# Reading an Antibody Interface on a Small Monooxygenase-Family Protein

D34 is the residue to find first. It sits in a target loop, Q33 to C36, just after D32 at the end of a helix, so two acids lie close together. Around them are basic R31 and R60, acidic D63, and a patch of small and greasy residues: A64, A67, F68 and A69. The target is an antibiotic biosynthesis monooxygenase family protein from Paracoccaceae, possibly a single domain of it.

Target sequence: MIIRIFRAGIAPDRAAEFETFLRETALPLVRDQDGCLSVHGGVPLEGAETTEFCVVMVWRDEDALRAFAGDDWHQPHILPEEEGLVLTRALHHYRSTDSVLL

The binder is an antibody Fv, one heavy-chain and one light-chain variable domain. Residues are numbered sequentially along each chain as shown, not by an antibody scheme.

Starting binder sequence: VH: QVHLVQSGSELKKPGASVKVSCKASGYNIAYKSTKWVRQAPGQGLEWMGWILAALGRTAYAQGFTGRFVFSLDTSVDTAFLEISSLKTEDTGIYYCATSFMVPEDDNPLNLRRREVWGRGTLVTVSS VL: QSVLTQPPSASGTPGQSVNISCSGSSSIIGNNDVYWYQQLPGTAPKLLIYRDNKRASGVPDRFSGSKSDTSASLAISGLRSEDEADYYCATIDYKRNPMLFGGGTKLTVL

In silico complex, binder last:
Amino acid sequence: MIIRIFRAGIAPDRAAEFETFLRETALPLVRDQDGCLSVHGGVPLEGAETTEFCVVMVWRDEDALRAFAGDDWHQPHILPEEEGLVLTRALHHYRSTDSVLL
Amino acid sequence: QVHLVQSGSELKKPGASVKVSCKASGYNIAYKSTKWVRQAPGQGLEWMGWILAALGRTAYAQGFTGRFVFSLDTSVDTAFLEISSLKTEDTGIYYCATSFMVPEDDNPLNLRRREVWGRGTLVTVSS
Amino acid sequence: QSVLTQPPSASGTPGQSVNISCSGSSSIIGNNDVYWYQQLPGTAPKLLIYRDNKRASGVPDRFSGSKSDTSASLAISGLRSEDEADYYCATIDYKRNPMLFGGGTKLTVL
């Protein structure tokens, strides 16, 4: 399994708009893809030092991830709805070690 | 309600072109993958490929990389399959399809796959 | 030839169970997700099973899927006359982005 973690720094006055975008557009787009095993959106906890949001994805394997992301899979997808909302982006990939569902 | 409405039957001669439409209702076609499947008369199913406009992604199965073109008009939520230089072996039913993860019960985290298919478009290519 | 092999036909009696097999290499079946489709006469395919053993939304629990390294099986229990259809196994080859279908099995309910 491949873990793909997207983080986005969002202007504080645009946080509600970005959360709506995640809920209504980005998460449904990802979860409906073949080979996506799970996707979870995260908003900053109250009192956090950052306005960074996250999207945590689990893909079946590297081939499924590349089918979704294309040949430049190390780069994030940038949707038109993100324009003017996102100040910073970070994207990281990990091979899963073990998974436990409790 | 989500459904896909496909254009009517086509009768063509070899060498002509055809454009099959697939109109989506109940969702924005730009944010969902539209898949295309062919079924020749009396034969099984053949996967042709898919298009997802929001990600700029288009994929064609082997054997469908030349004369077959997927496109969308997002202003009317319609996907298109265009086949050029038609051959008699292109005769068959052409389906469009999409998929959703939908709640199976009252728990919004208990999702199951649902596929929505068009009824198919018969394309007949004969001399 | 299809890289996924299904028997061309199968039969069963109402109330009984049937298994429809799908055979291939470990690189096609063992390494990939297996799907099962039902096609009633004159209709579009309907997804029954995805990712080897998961039932699609609204599919009754008398349909079940299983997989080994070189084969997959669709089990149908409590057969009904409305189960008479063509059944297709399929695998997704994520490397090439296509689904590969088996040749189909015509199920007759006698």

Every structure and every binding outcome here is computed from modelled complexes; nothing has been measured.

In the starting model, heavy-chain K32, K35 and R113 pair with D32 and D34, while light-chain D33 pairs with R60. Heavy-chain L55 covers L29, F68 and H77, and light-chain Y94 spreads over D34, G35, R60, D63 and A64. Each step below changes the working design, which is replaced only when a variant is predicted to bind better.

## 1. Light-chain N31S/Y94H/K95P

The light-chain N31S/Y94H/K95P variant is built from the working design. Toward the target, it is predicted to be much the weaker binder, so the working design stays. Before the change, N31 in CDR-L1 makes a backbone hydrogen bond to R60, while in CDR-L3 Y94 covers D34 through A64 and K95 lies against D63. The variant has no reliable modelled placement, so its new contacts can't be read. One likely factor is the loss of K95's positive charge beside acidic D63, but the three substitutions can't be separated.

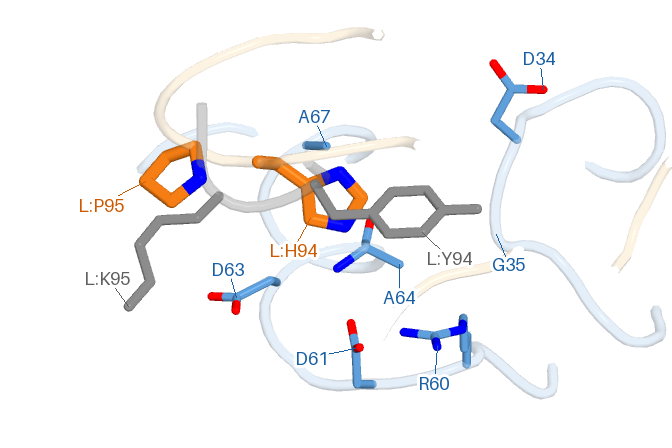
Light-chain Y94H and K95P laid onto the earlier design's pose, near D34, R60 and D63, with old side chains gray, new ones orange and target residues blue. Throughout, dashed lines are the polar contacts of just the one model drawn; the text counts only contacts that most of the models share.

## 2. Heavy-chain M101Q

In comparison to the working design, the binder carrying heavy-chain M101Q shows no predicted change in affinity for the target, and it is not carried forward. M101, in CDR-H3, rests against R31 and makes a backbone hydrogen bond to D32. Q101 does both as well. The likely reason is that the hydrogen bond comes from the backbone, which this substitution leaves in place. Heavy-chain L52 also gains contact with L29, without a predicted benefit.

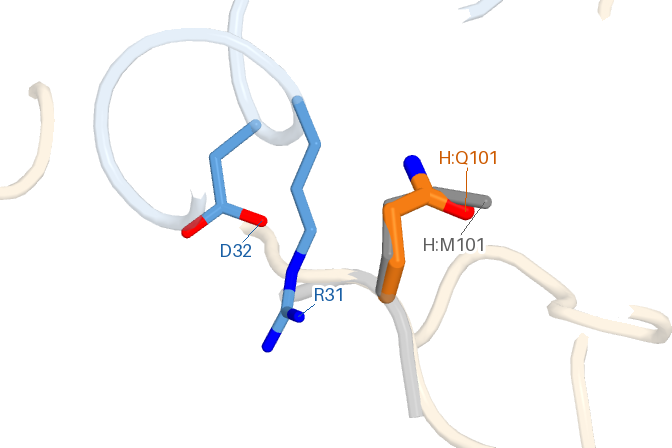
Heavy-chain M101Q beside target residues R31 and D32.

## 3. Heavy-chain R57S/R113L with light-chain N32F

Heavy-chain R57S/R113L with light-chain N32F in the binder: the prediction is that this severely weakens binding to the target. The working design is unchanged. R57, in CDR-H2, hydrogen-bonds to the backbone of A67 and lies against G70; R113, in CDR-H3, forms a salt bridge with D34; N32, in CDR-L1, only grazes R60. Again the variant has no dependable modelled pose. Leucine can't replace arginine's charge opposite D34, which probably contributes, though the step doesn't isolate it.

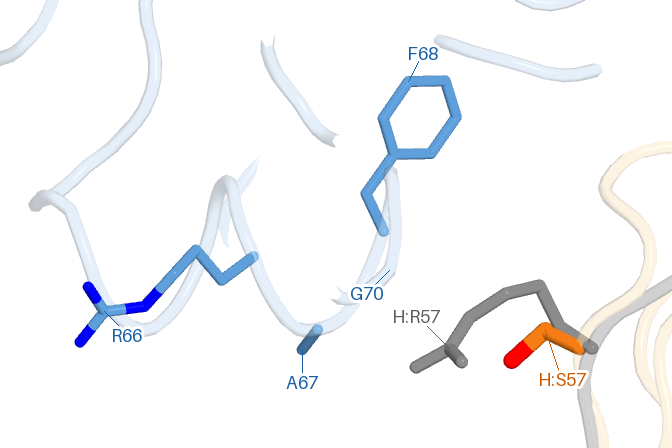
Heavy-chain R57S laid onto the earlier design's pose, near A67, F68 and G70.

## 4. Heavy-chain I29V/L55I with light-chain N31D

Introduce heavy-chain I29V/L55I with light-chain N31D and what you get is a predicted improvement in binding; this variant becomes the working design. Position 29, in CDR-H1, has no steady target contact before or after. In CDR-H2, I55 covers L29, F68 and H77 just as L55 did. In CDR-L1, D31 keeps the backbone hydrogen bond to R60, and its new negative charge near that arginine may help. Heavy-chain R57 also gains a hydrogen bond to the backbone of F68. The credit belongs to the set, not to any one member.

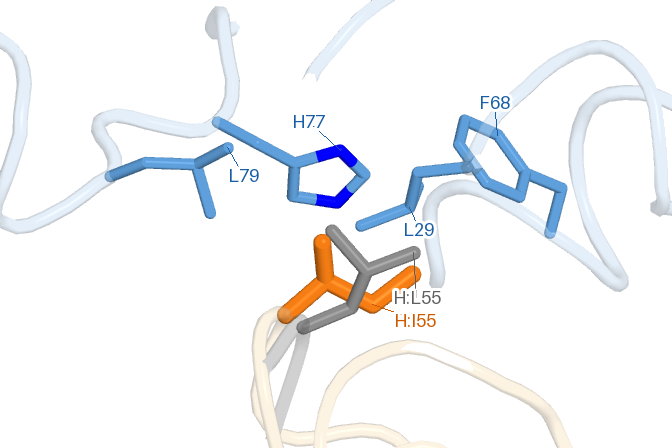
Heavy-chain L55I beside L29, F68, H77 and L79.

## 5. Heavy-chain L52N/F100N/R113K

Tagged heavy-chain L52N/F100N/R113K, the binder is now predicted to bind the target less readily, and the working design stands. In CDR-H2, position 52 makes only slight contact either way, losing its touch on F68. In CDR-H3, N100 has much less contact with D32 than F100 had. K113 keeps the salt bridge with D34 but loses R113's hydrogen bond to the backbone of D32, and R57 loses its bond to the backbone of F68. New contacts from heavy-chain A54 to L29 and H77 don't make up the difference. Lysine's charge matches arginine's, but it has fewer hydrogen-bonding groups, a plausible part of the cost.

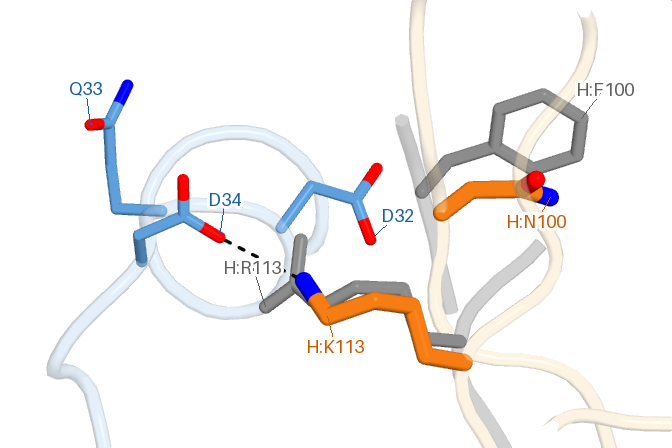
Heavy-chain R113K and F100N beside D32, Q33 and D34.

## 6. Heavy-chain R113E

The heavy-chain R113E variant is built from the working design. Toward the target, it is predicted to be much the weaker binder, and it is set aside. This is a single substitution, so the result belongs to position 113 alone. R113 bonds to the backbone of D32 and forms a salt bridge with D34; with glutamate there, the model finds no trustworthy placement. The inference is simple: a negative side chain facing two aspartates should be repelled.

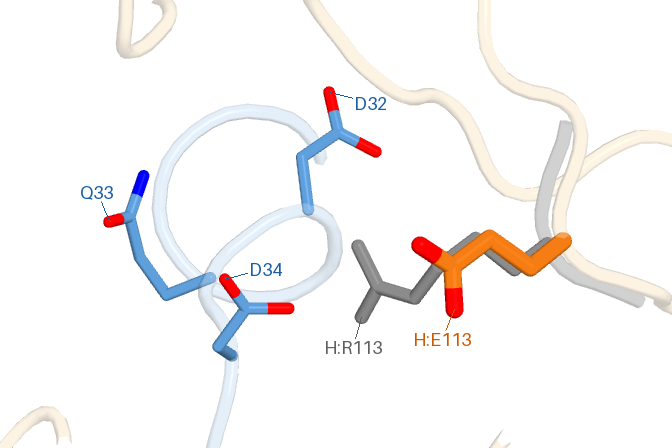
Heavy-chain R113E laid onto the earlier design's pose, near D32, Q33 and D34.

## 7. Light-chain Y94H

In comparison to the working design, the binder carrying light-chain Y94H shows a predicted loss of affinity for the target, so nothing is carried forward. In CDR-L3, Y94 covers D34, G35, R60, D63 and A64 and hydrogen-bonds to the backbone of G35. H94 still meets D34, D63 and A64 and adds A67, but loses G35, R60 and the hydrogen bond. Histidine's smaller ring probably covers this surface less fully.

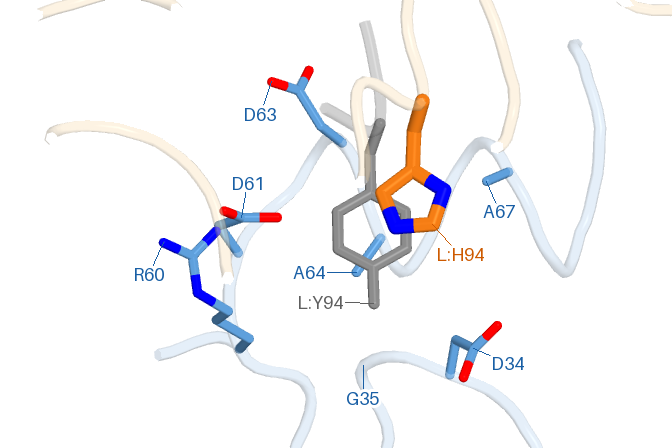
Light-chain Y94H beside D34, G35, R60, D63 and A67.

## 8. Heavy-chain L111W

Heavy-chain L111W in the binder: the prediction is that this strengthens binding to the target, and the variant becomes the working design. Position 111, in CDR-H3, lies against R31 before and after, so the list of contacts doesn't change. What changes is the side chain. Tryptophan's broad aromatic face is well suited to resting against a positively charged arginine, a likely source of the gain.

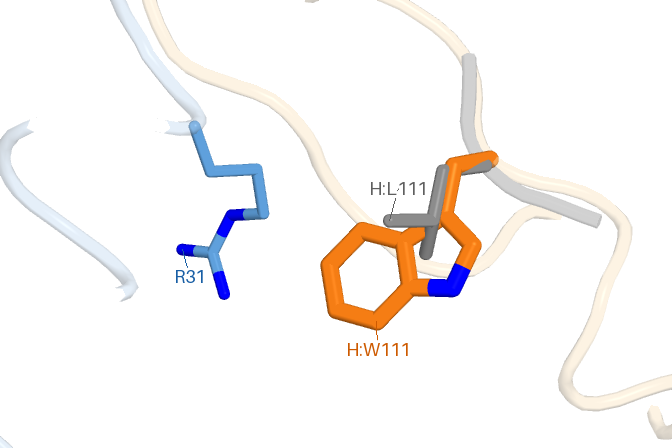
Heavy-chain L111W beside target residue R31.

## 9. Heavy-chain Y31V/I55Y/S99G

Introduce heavy-chain Y31V/I55Y/S99G and what you get is a steep predicted decline in binding; the working design is kept. Y31, in CDR-H1, rests against T25 and L79 and hydrogen-bonds to E81. V31 only grazes T25 and L29, and valine's side chain can't form that hydrogen bond. In CDR-H2, Y55 actually touches more than I55 did, adding L29 and L79 to F68 and H77. Position 99, in CDR-H3, has slight contact with D32 throughout. Losing Y31 is a reasonable suspect, but the step doesn't prove it.

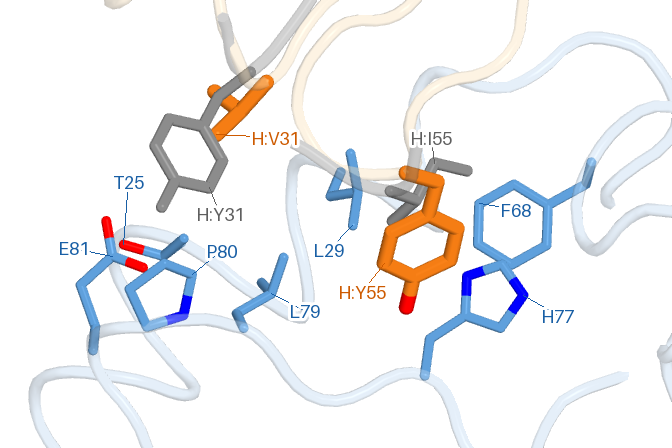
Heavy-chain I55Y and Y31V beside T25, F68, H77, L79 and E81.

## 10. Light-chain R51Q

Tagged light-chain R51Q, the binder is now predicted to bind the target far less readily, and the working design remains. R51, in CDR-L2, makes only slight contact with C36 and L37; Q51 has no steady contact, and the whole modelled pose shifts. So small a contact doesn't explain so large an effect. Losing a positive charge near an acidic loop may matter, but the cause stays open.

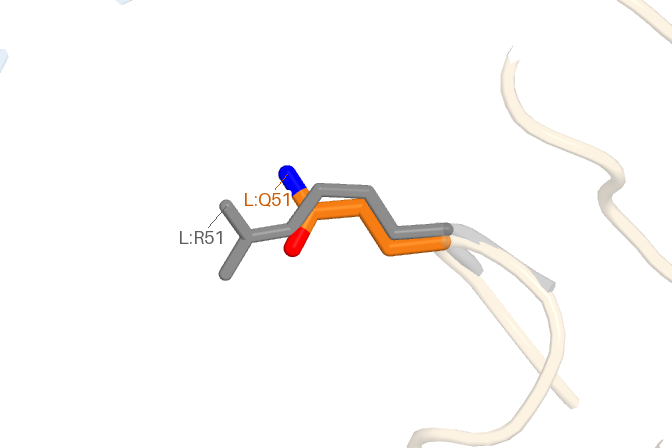
Light-chain R51Q, with the old binder laid onto the new pose and no target residue close enough to be drawn.

## 11. Heavy-chain M101Y with light-chain Y94F

The variant with heavy-chain M101Y and light-chain Y94F is built from the working design. Toward the target, it is predicted to be the weaker binder, and it is not kept. Y101 holds the same contacts as M101: R31, and the backbone hydrogen bond to D32. F94 still covers the D34 to A67 surface, but without tyrosine's hydroxyl it no longer hydrogen-bonds to the backbone of G35. That loss may contribute. Heavy-chain F100 also leaves D32, and light-chain D33 loses its packing against R60.

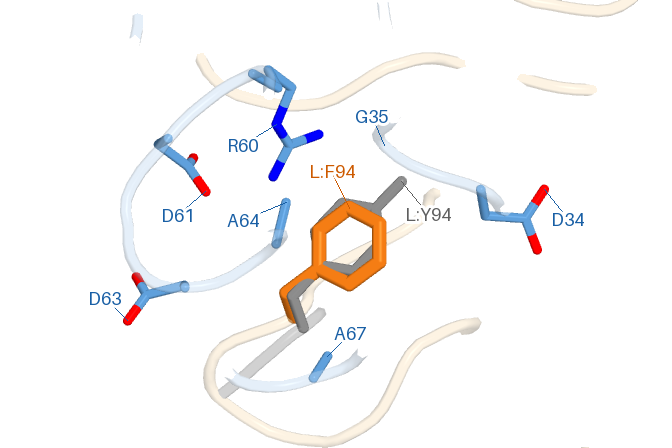
Light-chain Y94F beside D34, G35, R60, D63 and A67.

## 12. Heavy-chain S33K with light-chain P98T

In comparison to the working design, the binder carrying heavy-chain S33K with light-chain P98T shows a predicted gain in affinity for the target, and it becomes the working design. S33, in CDR-H1, has no steady target contact; K33 hydrogen-bonds to Q33. Position 98, in CDR-L3, touches nothing steadily before or after. Light-chain N97 gains a hydrogen bond to the backbone of A67, and heavy-chain R57 trades F68 packing for A69. A positive charge beside the acidic loop plausibly helps, but P98T can't be ruled out as a contributor.

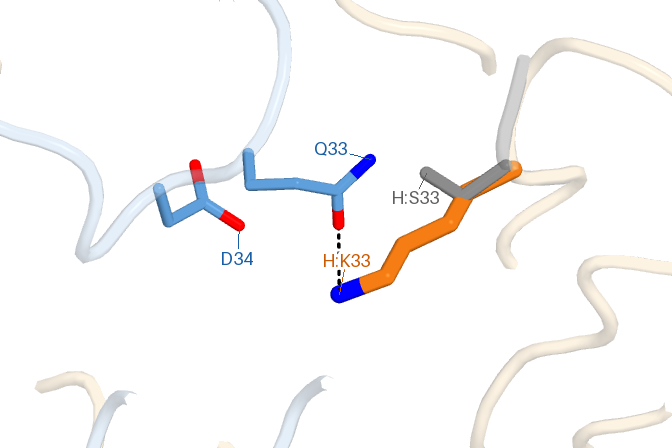
Heavy-chain S33K beside target residues Q33 and D34.

## 13. Heavy-chain R57E

Heavy-chain R57E in the binder: the prediction is that this severely weakens binding to the target, so the working design stays. R57 hydrogen-bonds to the backbone of A67 and F68 and lies against A69 and G70. E57 merely grazes H77, and heavy-chain F100 loses D32 too. Glutamate is shorter and carries the opposite charge, so it probably can't stand in for arginine here.

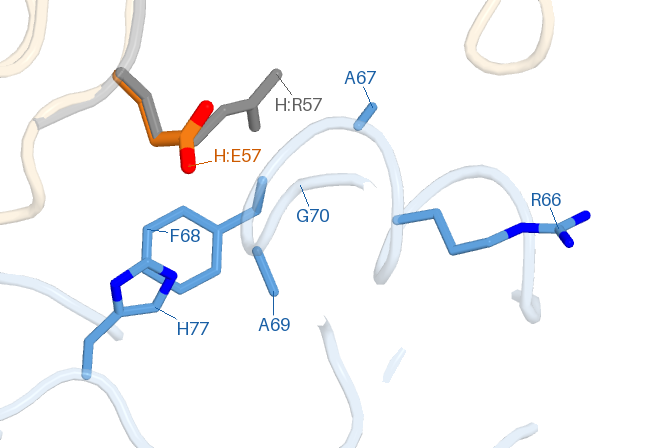
Heavy-chain R57E beside A67, F68, A69, G70 and H77.

## 14. Heavy-chain S99T with light-chain N32S/Y94H

Introduce heavy-chain S99T with light-chain N32S/Y94H and what you get is a predicted decline in binding; the working design is unchanged. T99 has the same slight contact with D32 as S99. S32 gains a backbone hydrogen bond to R60, and light-chain R51 gains one to the backbone of C36. Against this, H94 loses G35, R60 and Y94's hydrogen bond to the backbone of D34, while light-chain N97 loses its bond at A67. The result agrees with step 7, where Y94H alone is also predicted to cost affinity.

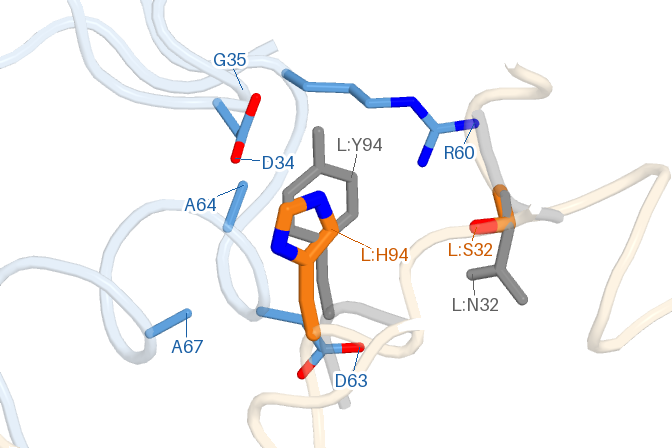
Light-chain Y94H and N32S beside D34, G35, R60, D63 and A64.

## 15. Heavy-chain R113N with light-chain K95Y/N97G

Tagged heavy-chain R113N with light-chain K95Y/N97G, the binder is now predicted to bind the target less readily, and it is set aside. N113 has no steady contact, so both the D34 salt bridge and the bond to the backbone of D32 are gone. Heavy-chain K33 picks up a salt bridge with D34, apparently only partial compensation. Y95 still rests against D63, but G97, with no side chain to offer, loses the hydrogen bond at A67. Neutral asparagine can't replace arginine's charge, a likely share of the loss.

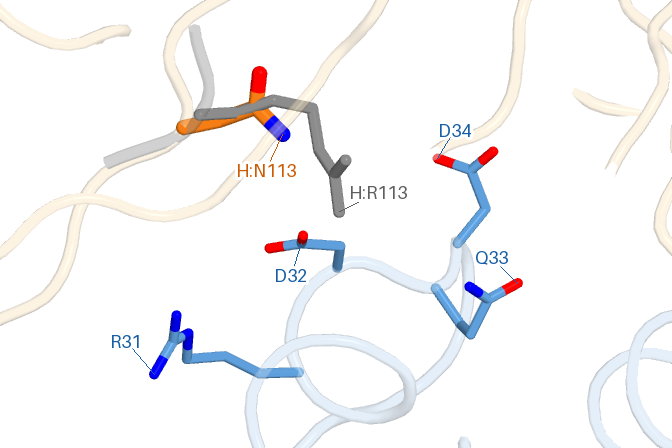
Heavy-chain R113N beside R31, D32, Q33 and D34.

## 16. Heavy-chain Y31S with light-chain R51K/Y94N

The variant with heavy-chain Y31S and light-chain R51K/Y94N is built from the working design. Toward the target, it is predicted to be much the weaker binder. S31 only grazes L29, losing T25, L79 and the hydrogen bond to E81. N94 keeps D63 alone from Y94's broad footprint. K51 gains a hydrogen bond to the backbone of C36, yet that doesn't rescue the set. Two aromatic side chains give way to small polar ones, which probably leaves much less surface covered.

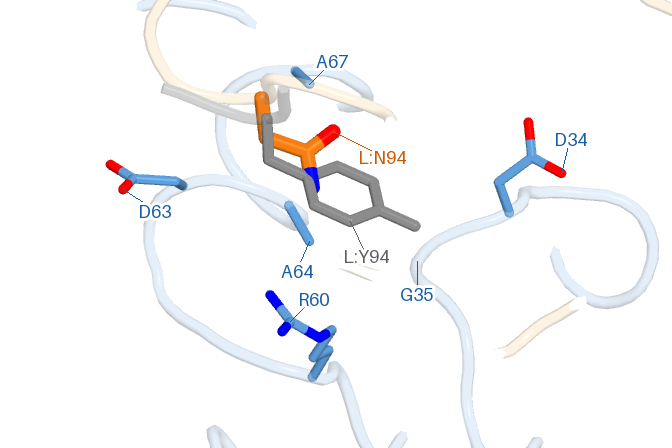
Light-chain Y94N beside D34, G35, R60, D63 and A64.

## The final design

The working design from step 12 is the overall best, predicted to bind far better than the start. It carries heavy-chain I29V, S33K, L55I and L111W, and light-chain N31D and P98T.

Final binder sequence: VH: QVHLVQSGSELKKPGASVKVSCKASGYNVAYKKTKWVRQAPGQGLEWMGWILAAIGRTAYAQGFTGRFVFSLDTSVDTAFLEISSLKTEDTGIYYCATSFMVPEDDNPLNWRRREVWGRGTLVTVSS VL: QSVLTQPPSASGTPGQSVNISCSGSSSIIGDNDVYWYQQLPGTAPKLLIYRDNKRASGVPDRFSGSKSDTSASLAISGLRSEDEADYYCATIDYKRNTMLFGGGTKLTVL

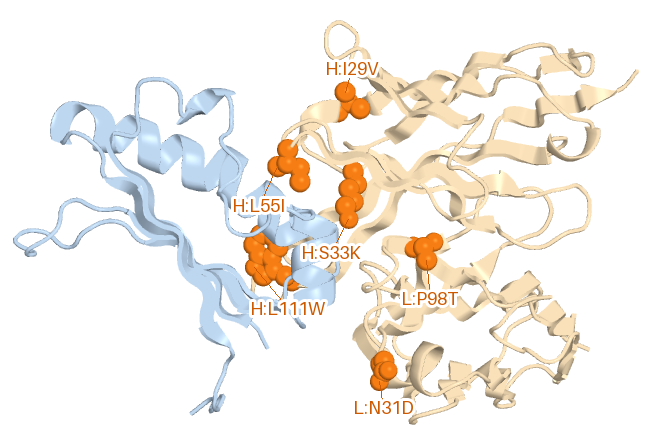
The whole final complex, target pale blue and binder pale orange, with the side chains that differ from the start as orange spheres.

## What this target wants from a binder

The predictions favor positive charge facing D32 and D34. Heavy-chain position 113 wants arginine: glutamate alone is heavily penalized, and lysine, asparagine and leucine each appear only in sets that lose. Heavy-chain K33 arrives in a set that gains; K32 and K35 also pair with the acids but are never tested.

Heavy-chain position 57 also wants arginine, bonding to the backbone around A67 and F68; glutamate alone is severely unfavorable. Light-chain position 94 wants tyrosine, for both its coverage and its hydrogen bond. Histidine alone costs affinity, and phenylalanine and asparagine sit in losing sets.

Against R31, tryptophan at heavy-chain position 111 is favored over leucine, while position 101 tolerates glutamine. Near R60, aspartate at light-chain position 31 belongs to a gaining set, so its own share is unknown. Keeping heavy-chain Y31 looks prudent, since both sets that replace it lose badly. So does keeping light-chain R51, though its contacts don't explain why.

Above all, avoid placing negative charge opposite the D32 and D34 pair, and avoid trading the large, hydrogen-bonding side chains at the core of the interface for small ones.